# A nanobody meets a streptococcal DUF1033 protein

The starting design is a 122-residue nanobody that rests all three CDR loops, and part of its framework, against a DUF1033 family protein from Streptococcus.

Target sequence: MYQVVELYGAFEPWWFLDDWKDDIIKVQHYDTFDEAMSAFKKQWTHLRVSHPFYKSRASLLAAFWDTKHQTWCDDCEESLQEYHSLALLKNWEELPEDEHQQQFERRNDPVRPLSACQLKKIG

Starting nanobody: QVQLVESGGGSAQPGGSLRLSCAVSGSISNINRLGWFRQAPGKQRELVARITTATGSTNYADSVKGRFTISRDNGWNTVYLQSNSLKPEDSAVYYCNVLKLSSDGSYVTHYWGQGTQVTVSS

Predicted complex (target, then binder):
């Protein structure tokens, strides 16, 4: 059983923080990898075209963003970058290595440090 | 288009409770997230609580955890914020928020209500 999951929030999908499912905005379930992969490719392409920045991993975890989309965190006293993210999961876990797709190991993002608030949450 | 109308604000004593409601109307199919934000004078608007429709998962600001509860009607027409153990720091205009994925899946859009004032005496 595979899941194609969309997320929207202040953390990229690869951190898998304790509360990461709170950011989920859409879930689609598929019986086979090929069906899930077809759906993932379609949405990945839409998000890639509609956002100026992205980071995508062979594990089929990807984040897409625009620097204009930030959310204020009062506890942090700072604005956090919001990410529109996409994940292909097997039984709600990261894909095994033999299902990784190297053509999705791509990025155009600038390197930047995490904020103090983000570092606390990632730990 | 989604229209949002908040109600249930007002005055409370410290330790008191208020129940905020938000009537949601218009194009309400395919709403992805419902939530509450608040803005006090001189501060930026901040997340208070949200619920994702895909899984029912909730998220709360640290300052309200254990005191506030977000819920919604099964008909998707109303979202609530039960606000208990109120503190003067909770005084703000509270805004209902809906997040909706565009029809082609390319972006998210936020819809906002006009807000309802909550005032907790100091």
């Amino acid at each position: 059983m595979y899941q194609v999951v969309e997320l929207y929030g202040a953390f990229e999908p690869w951190w898998f923080l304790d509360d990461w499912k709170d950011d989920i905005i859409k879930v689609q379930h598929y019986d086979t990898f090929d069906e899930a992969m077809s759906a993932f490719k379609k949405q990945w392409t839409h998000l890639r075209v509609s956002h100026p920045f992205y980071k995508s991993r062979a594990s089929l975890l990807a984040a897409f963003w625009d620097t204009k989309h930030q959310t204020w965190c009062d506890d942090c006293e700072e604005s956090l970058q919001e990410y529109h993210s996409l994940a292909l999961l097997k039984n709600w876990e990261e894909l095994p290595e033999d299902e990784h797709q190297q053509q999705f190991e791509r990025r155009n993002d600038p390197v930047r440090p995490l904020s103090a608030c983000q570092l606390k949450k990632i730990g | 288009q989604v229209q949002l109308v908040e109600s249930g604000g007002g005055s409370a004593q410290p330790g008191g409770s208020l129940r905020l409601s938000c009537a949601v109307s218009g194009s309400i199919s395919n709403i992805n997230r419902l939530g509450w934000f608040r803005q006090a004078p001189g501060k930026q608007r901040e997340l208070v609580a949200r619920i994702t429709t895909a899984t029912g998962s909730t998220n709360y600001a640290d300052s309200v955890k254990g005191r506030f509860t977000i819920s919604r009607d099964n008909g998707w027409n109303t979202v609530y914020l039960q606000s208990n153990s109120l503190k003067p720091e909770d005084s703000a205009v509270y805004y209902c928020n809906v997040l909706k994925l565009s029809s082609d899946g390319s972006y998210v859009t936020h819809y906002w209500g006009q807000g309802t004032q909550v005032t907790v005496s100091s």

Nothing here was measured: the structures and all effects on binding are computed predictions. Residues are numbered sequentially along each chain, not by an antibody scheme.

In CDR1, Asn32 and Arg33 hydrogen-bond to the target's backbone. CDR2 follows the target from Asp22 to Lys26, with its Arg50 forming a salt bridge to target Asp23. CDR3 lays Leu99 and Val108 against target Tyr8 and reaches the helix bearing Gln43 and Ser50. The framework meets the target's Trp72, Asp74 and Asp75.

Each variant is built from, and compared with, the parent sequence, meaning the best design so far.

## CDR2 along the target's Asp22 to Lys26

What does I28L+T52N+A54V do?

Result: It is predicted to improve binding and becomes the parent sequence. Asn52 keeps threonine's hydrogen bond to the target's Ile24 backbone and adds one at Asp22, plausibly because an amide reaches further. Position 54 shifts from target Lys26 to Ile25, and the binder's Arg33 gains a salt bridge with target Asp23. CDR1 position 28 makes no lasting contact either way. No single mutation can take the credit.

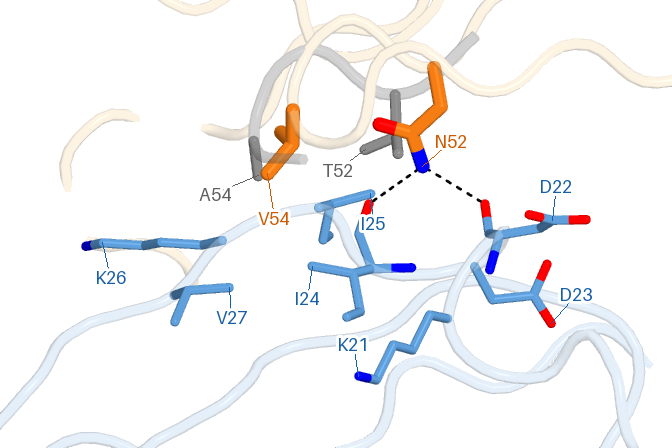
T52N+A54V beside target Asp22, Ile24 and Ile25, with old side chains gray, new ones orange and target residues blue. Only one of the repeated predictions is pictured each time, with dashes for its possible hydrogen bonds; a bond that most other predictions lack is treated as absent in the text.

How does V54I+T55L fare?

Result: Binding is predicted to weaken sharply. Ile54 still meets target Ile25, and Leu55 touches target Lys21 as well as Ile24, while the binder's Ser106 leaves target His46. These modest changes do not explain so large a drop.

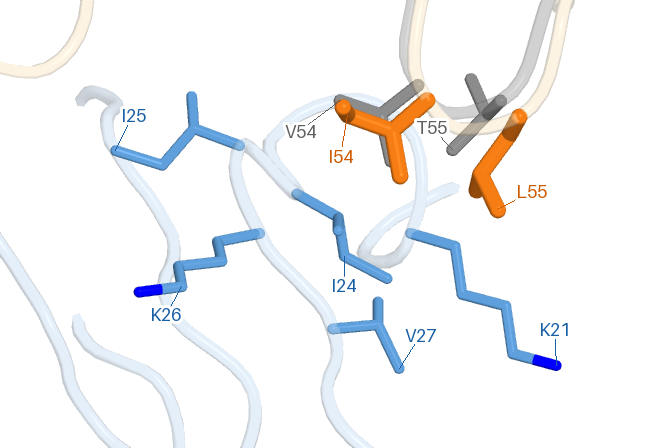
V54I+T55L near target Lys21, Ile24 and Ile25.

## The loops around the target's Tyr8, Ile25 and Ser50

What about N52Y+S106D+Y107F?

Result: The trio is predicted to impair binding severely, and no reliable complex emerges. In the parent sequence, Asn52 bonds to the target backbone and Ser106 sits against target His46. A bulky ring or a new charge might disrupt these contacts.

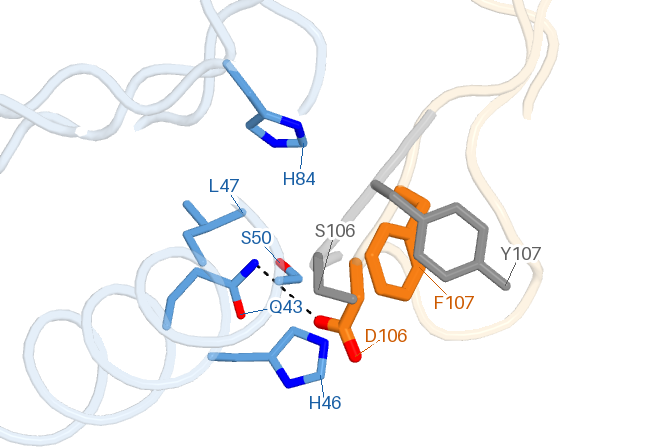
S106D+Y107F with target His46, Ser50 and His84.

What follows from N32K+V108I?

Result: This pair is predicted to strengthen binding and is carried forward. Lys32 holds target Ile25 as asparagine did, and Ile108 stays on target Tyr8. Isoleucine's extra carbon may fill space better, but the unchanged contacts leave the cause open.

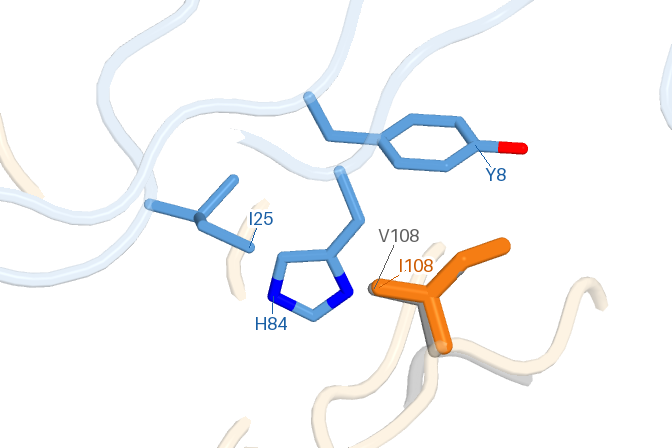
V108I among target Tyr8, Ile25 and His84.

How does R33L+S106A+Y107F compare?

Result: It is predicted to weaken binding greatly. Leu33 leans on target Tyr8 but cannot supply arginine's hydrogen bond or salt bridge. CDR2 also loses links to target Asp22 and Asp23, and Ala106 leaves target His46. Phe107's new contact with target Ser50 apparently cannot compensate.

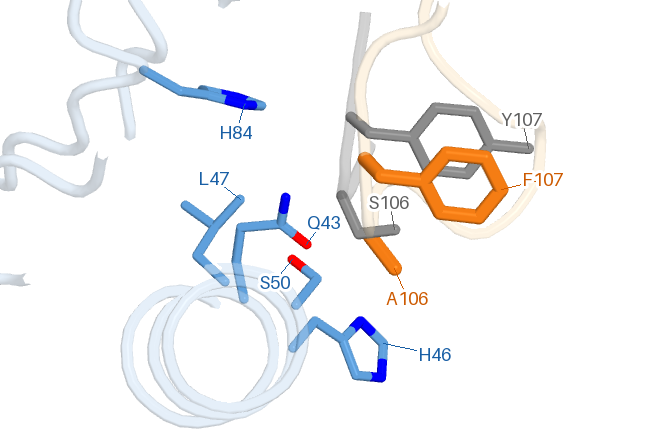
S106A+Y107F near target His46, Ser50 and His84.

What happens with V54G+D104N?

Result: Much weaker binding is predicted. Lacking a side chain, Gly54 lets go of target Ile25, and its neighbor Thr55 leaves target Ile24. In CDR3, position 104 loses its backbone hydrogen bond to target Gln43. Either loop could be responsible.

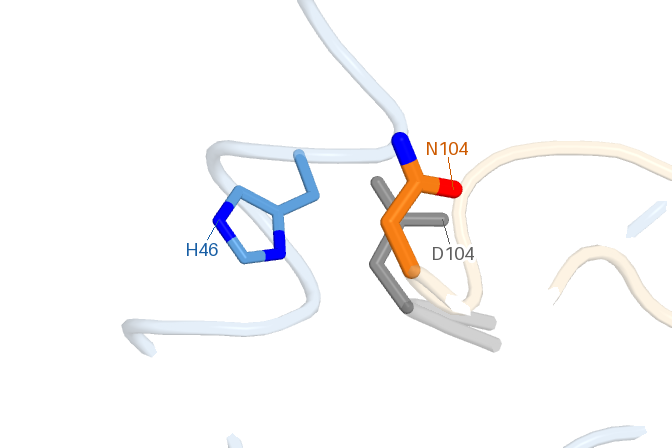
D104N beside target His46.

And S57N+L101Y+S106G?

Result: These mutations are predicted to impair binding heavily. They alter the binder's Ser57, bonded to target Asp22; Leu101, lying on target Ile25 and Lys26; and Ser106, against the target helix. Without a trustworthy structure, the new contacts are unknown.

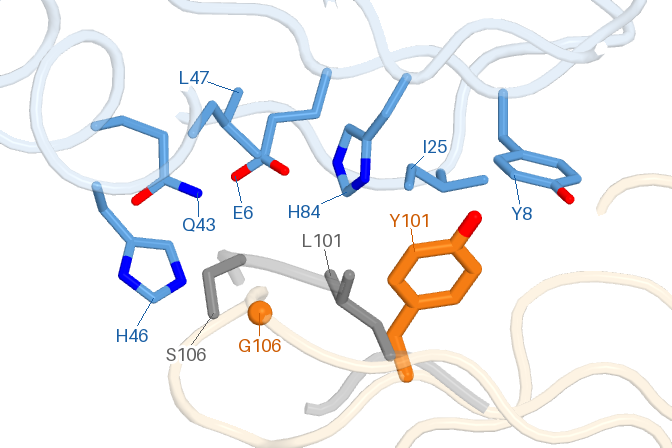
L101Y+S106G with target Ile25, Gln43 and His46.

What does R33V+N52T+I108V bring?

Result: Binding is predicted to weaken steeply. Val33 loses arginine's bonds to target Tyr8 and Asp23, and Thr52 only grazes the backbone that asparagine held. Val108 still meets target Tyr8, so the lost polar contacts seem the likelier cause.

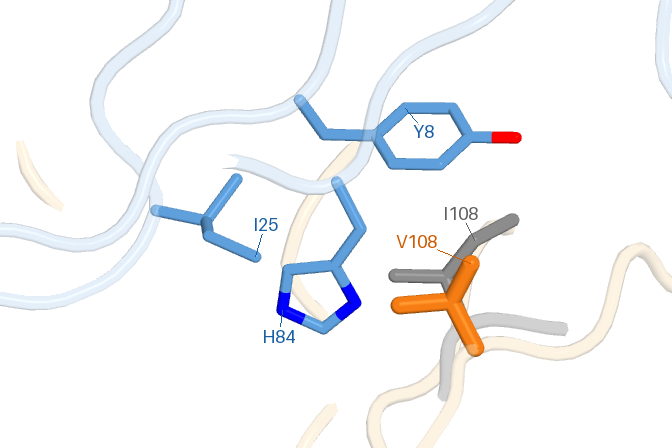
I108V beside target Tyr8, Ile25 and His84.

## CDR3 between the target's helix and strands

How does V54M+G105P turn out?

Result: It is predicted to impair binding substantially. Met54 spans target Ile24 and Ile25, while the binder's Thr55 loses its packing. Pro105 touches target His46 but gives up glycine's backbone bonds to Gln43 and His84, perhaps because proline is rigid and has no amide hydrogen.

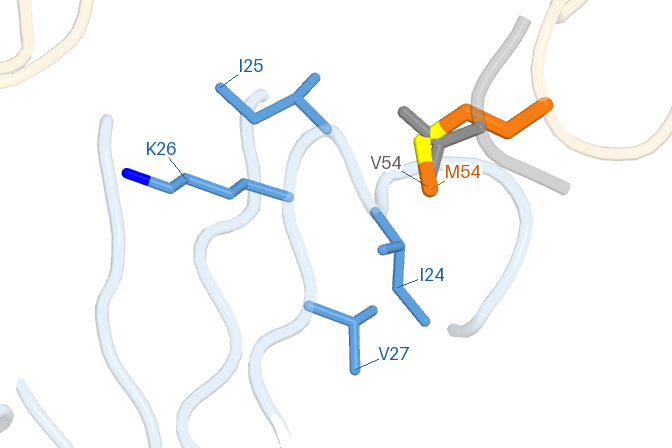
V54M beside target Ile24 and Ile25.

What is the effect of S29D+Y107P?

Result: Predicted binding is far weaker. Neither position had much contact to lose, yet the binder's Gly105 and Ser106 shed backbone bonds to target Gln43 and Ser50. Proline may be reshaping the loop.

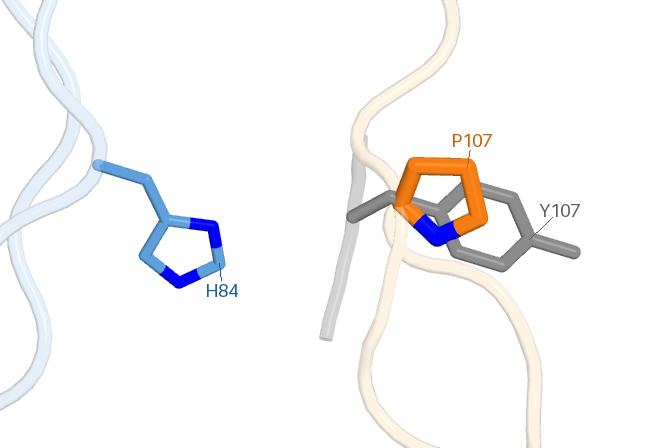
Y107P near target His84.

Where does L101P+I108F lead?

Result: The pair is predicted to weaken binding drastically, leaving the nanobody's placement uncertain. Leu101 covered target Ile25 and Lys26, and Ile108 met target Tyr8. A constrained backbone or an oversized ring could spoil this packing.

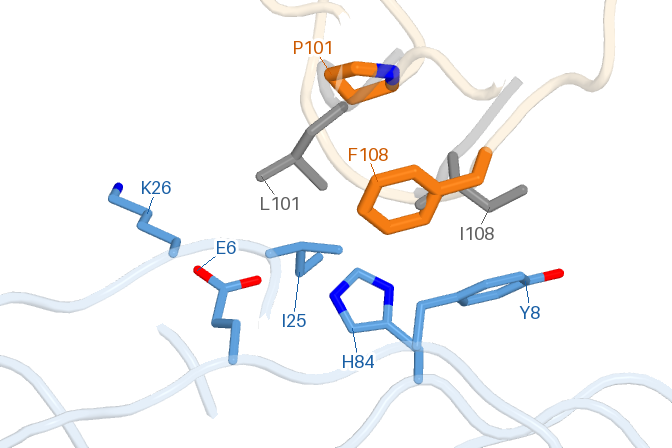
L101P+I108F among target Tyr8, Ile25 and Lys26.

What does I108Y do alone?

Result: This one mutation is predicted to impair binding severely. No dependable complex is found, which suggests that the space isoleucine occupies beside target Tyr8 cannot accept a large, hydroxyl-tipped ring.

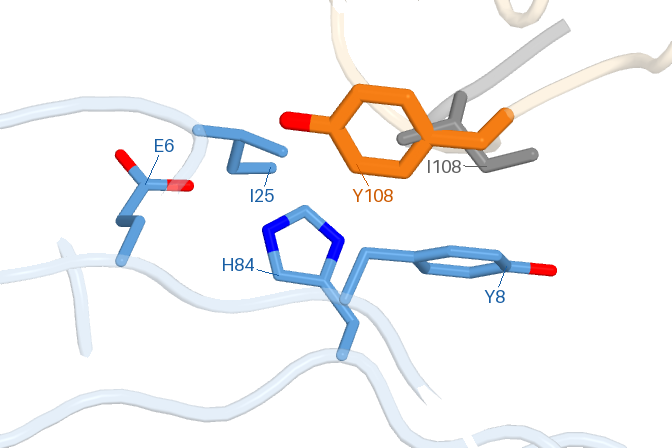
I108Y with target Glu6, Tyr8, Ile25 and His84.

## Around the target's Ile25 and Tyr8

How does K32V compare?

Result: It is predicted to improve binding and joins the parent sequence. Val32 keeps the packing on target Ile25 but drops the hydrogen bond to its backbone, so that bond appears dispensable. A compact nonpolar side chain may suit this neighbor better. The binder's Arg50 also gains a bond to the target's Asp22 backbone.

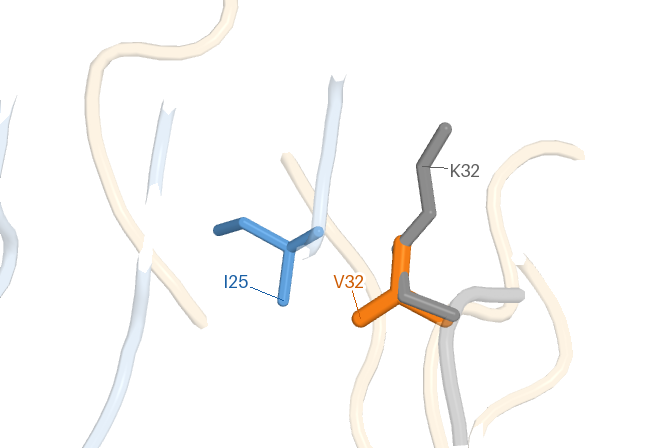
K32V beside target Ile25.

What comes of R33Q+L99Y+Y107F?

Result: Binding is predicted to weaken greatly. Gln33 keeps the bond to the target's Tyr8 backbone but, being neutral, loses the Asp23 salt bridge. CDR2 loosens at target Asp22 and Ile24. Tyr99 adds a hydrogen bond to target Glu82, seemingly too little in return, and Phe107 only brushes the surface.

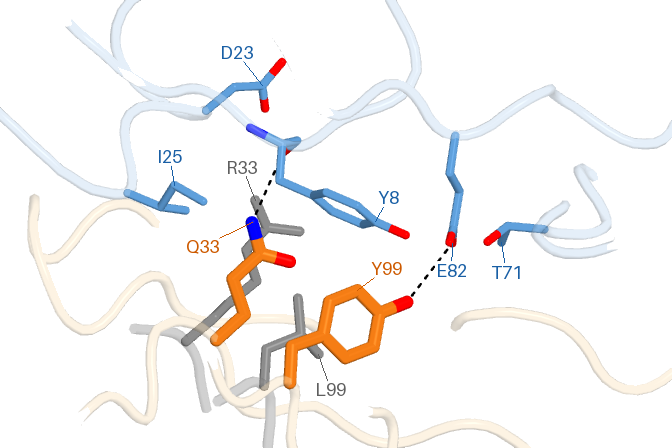
R33Q+L99Y with target Tyr8, Asp23 and Glu82.

What about T55R+L101N+G105Y?

Result: This variant is predicted to impair binding. Arg55 brings a positive charge close to target Lys21, and Asn101 surrenders leucine's packing on target Ile25 and Lys26. Tyr105 picks up that lysine but loses the backbone bond to target His84. Repulsion and lost packing may both contribute.

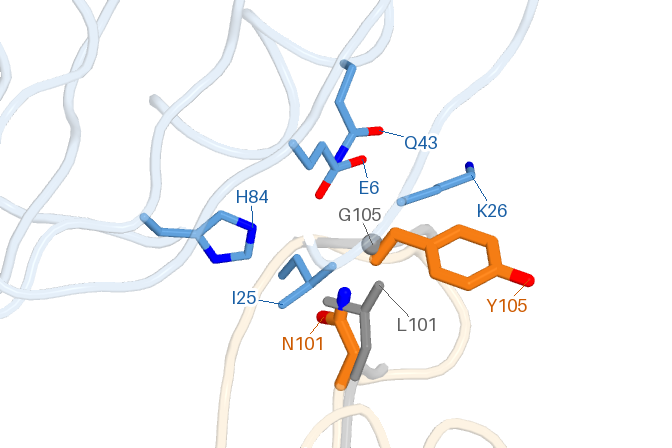
L101N+G105Y near target Ile25, Lys26 and Gln43.

How does L101Y fare by itself?

Result: It is predicted to weaken binding. Tyr101 keeps leucine's contacts and adds hydrogen bonds to target Glu6 and Gln43. However, the binder's Asp104 and Gly105 lose backbone bonds to target Gln43 and His84, respectively. The ring may gain its contacts at the loop's expense.

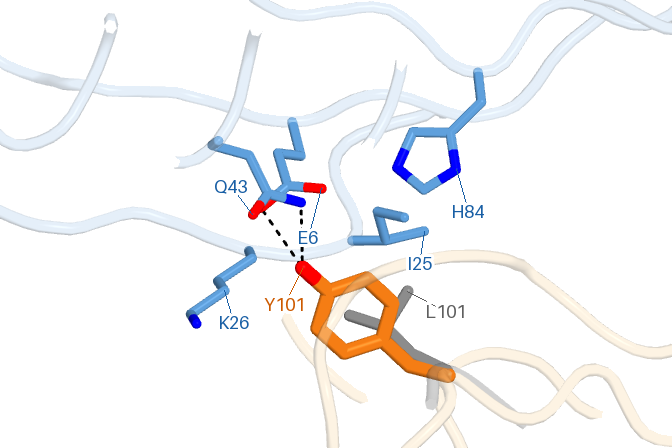
L101Y among target Glu6, Ile25, Gln43 and His84.

What does S57K+L99F+I108Q do?

Result: The combination is predicted to impair binding sharply, with no credible bound arrangement. It replaces the serine bonded to target Asp22 and both aliphatic side chains on target Tyr8, and their effects cannot be separated.

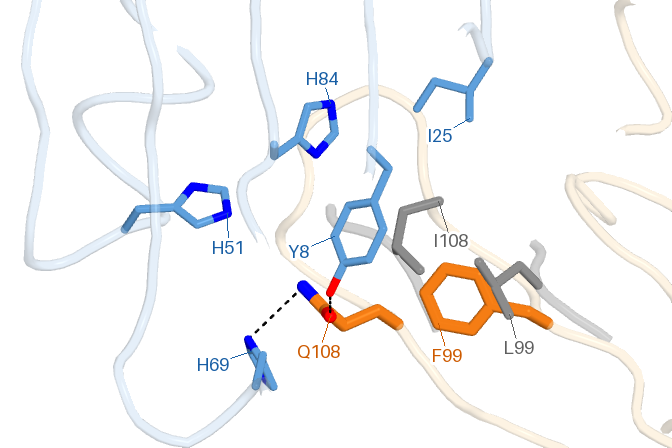
L99F+I108Q near target Tyr8, Ile25 and His84.

## What this target wants from a binder

The best design carries I28L+N32V+T52N+A54V+V108I, which together are predicted to strengthen binding greatly over the start.

Final sequence: QVQLVESGGGSAQPGGSLRLSCAVSGSLSNIVRLGWFRQAPGKQRELVARINTVTGSTNYADSVKGRFTISRDNGWNTVYLQSNSLKPEDSAVYYCNVLKLSSDGSYITHYWGQGTQVTVSS

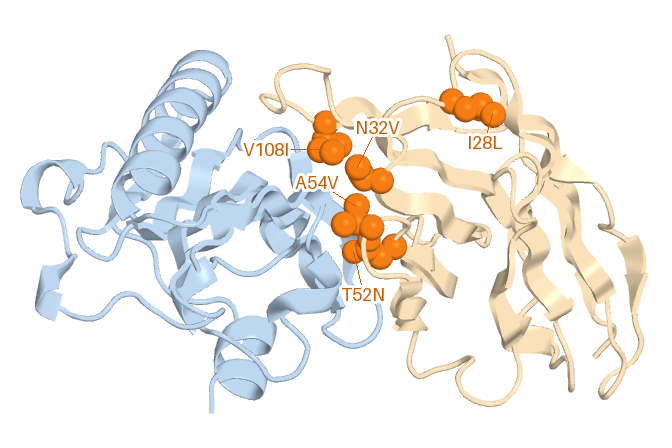
The final complex, with the target pale blue, the binder pale orange and side chains that differ from the start as orange spheres.

The predictions favor a polar grip on the target's acidic Asp22 and Asp23. The binder's Arg33 and Arg50 supply positive charge, while Asn52, Ser57 and Asn59 supply hydrogen bonds. Next door, the target's Tyr8 and Ile25 are best served by moderately sized aliphatic side chains: the binder's Val32, Val54, Leu99, Leu101 and Ile108. CDR3 residues 104 to 106 appear to need a shape that preserves their hydrogen bonds to target Gln43, Ser50 and His84. The framework contacts persist but were never mutated.

The clearest thing to avoid is tyrosine at binder position 108 or 101, since each alone is predicted to weaken binding. The predictions also disfavor replacing the binder's Arg33 or Val54, putting proline in CDR3, and placing positive charge near target Lys21, though that evidence comes only from combined mutations.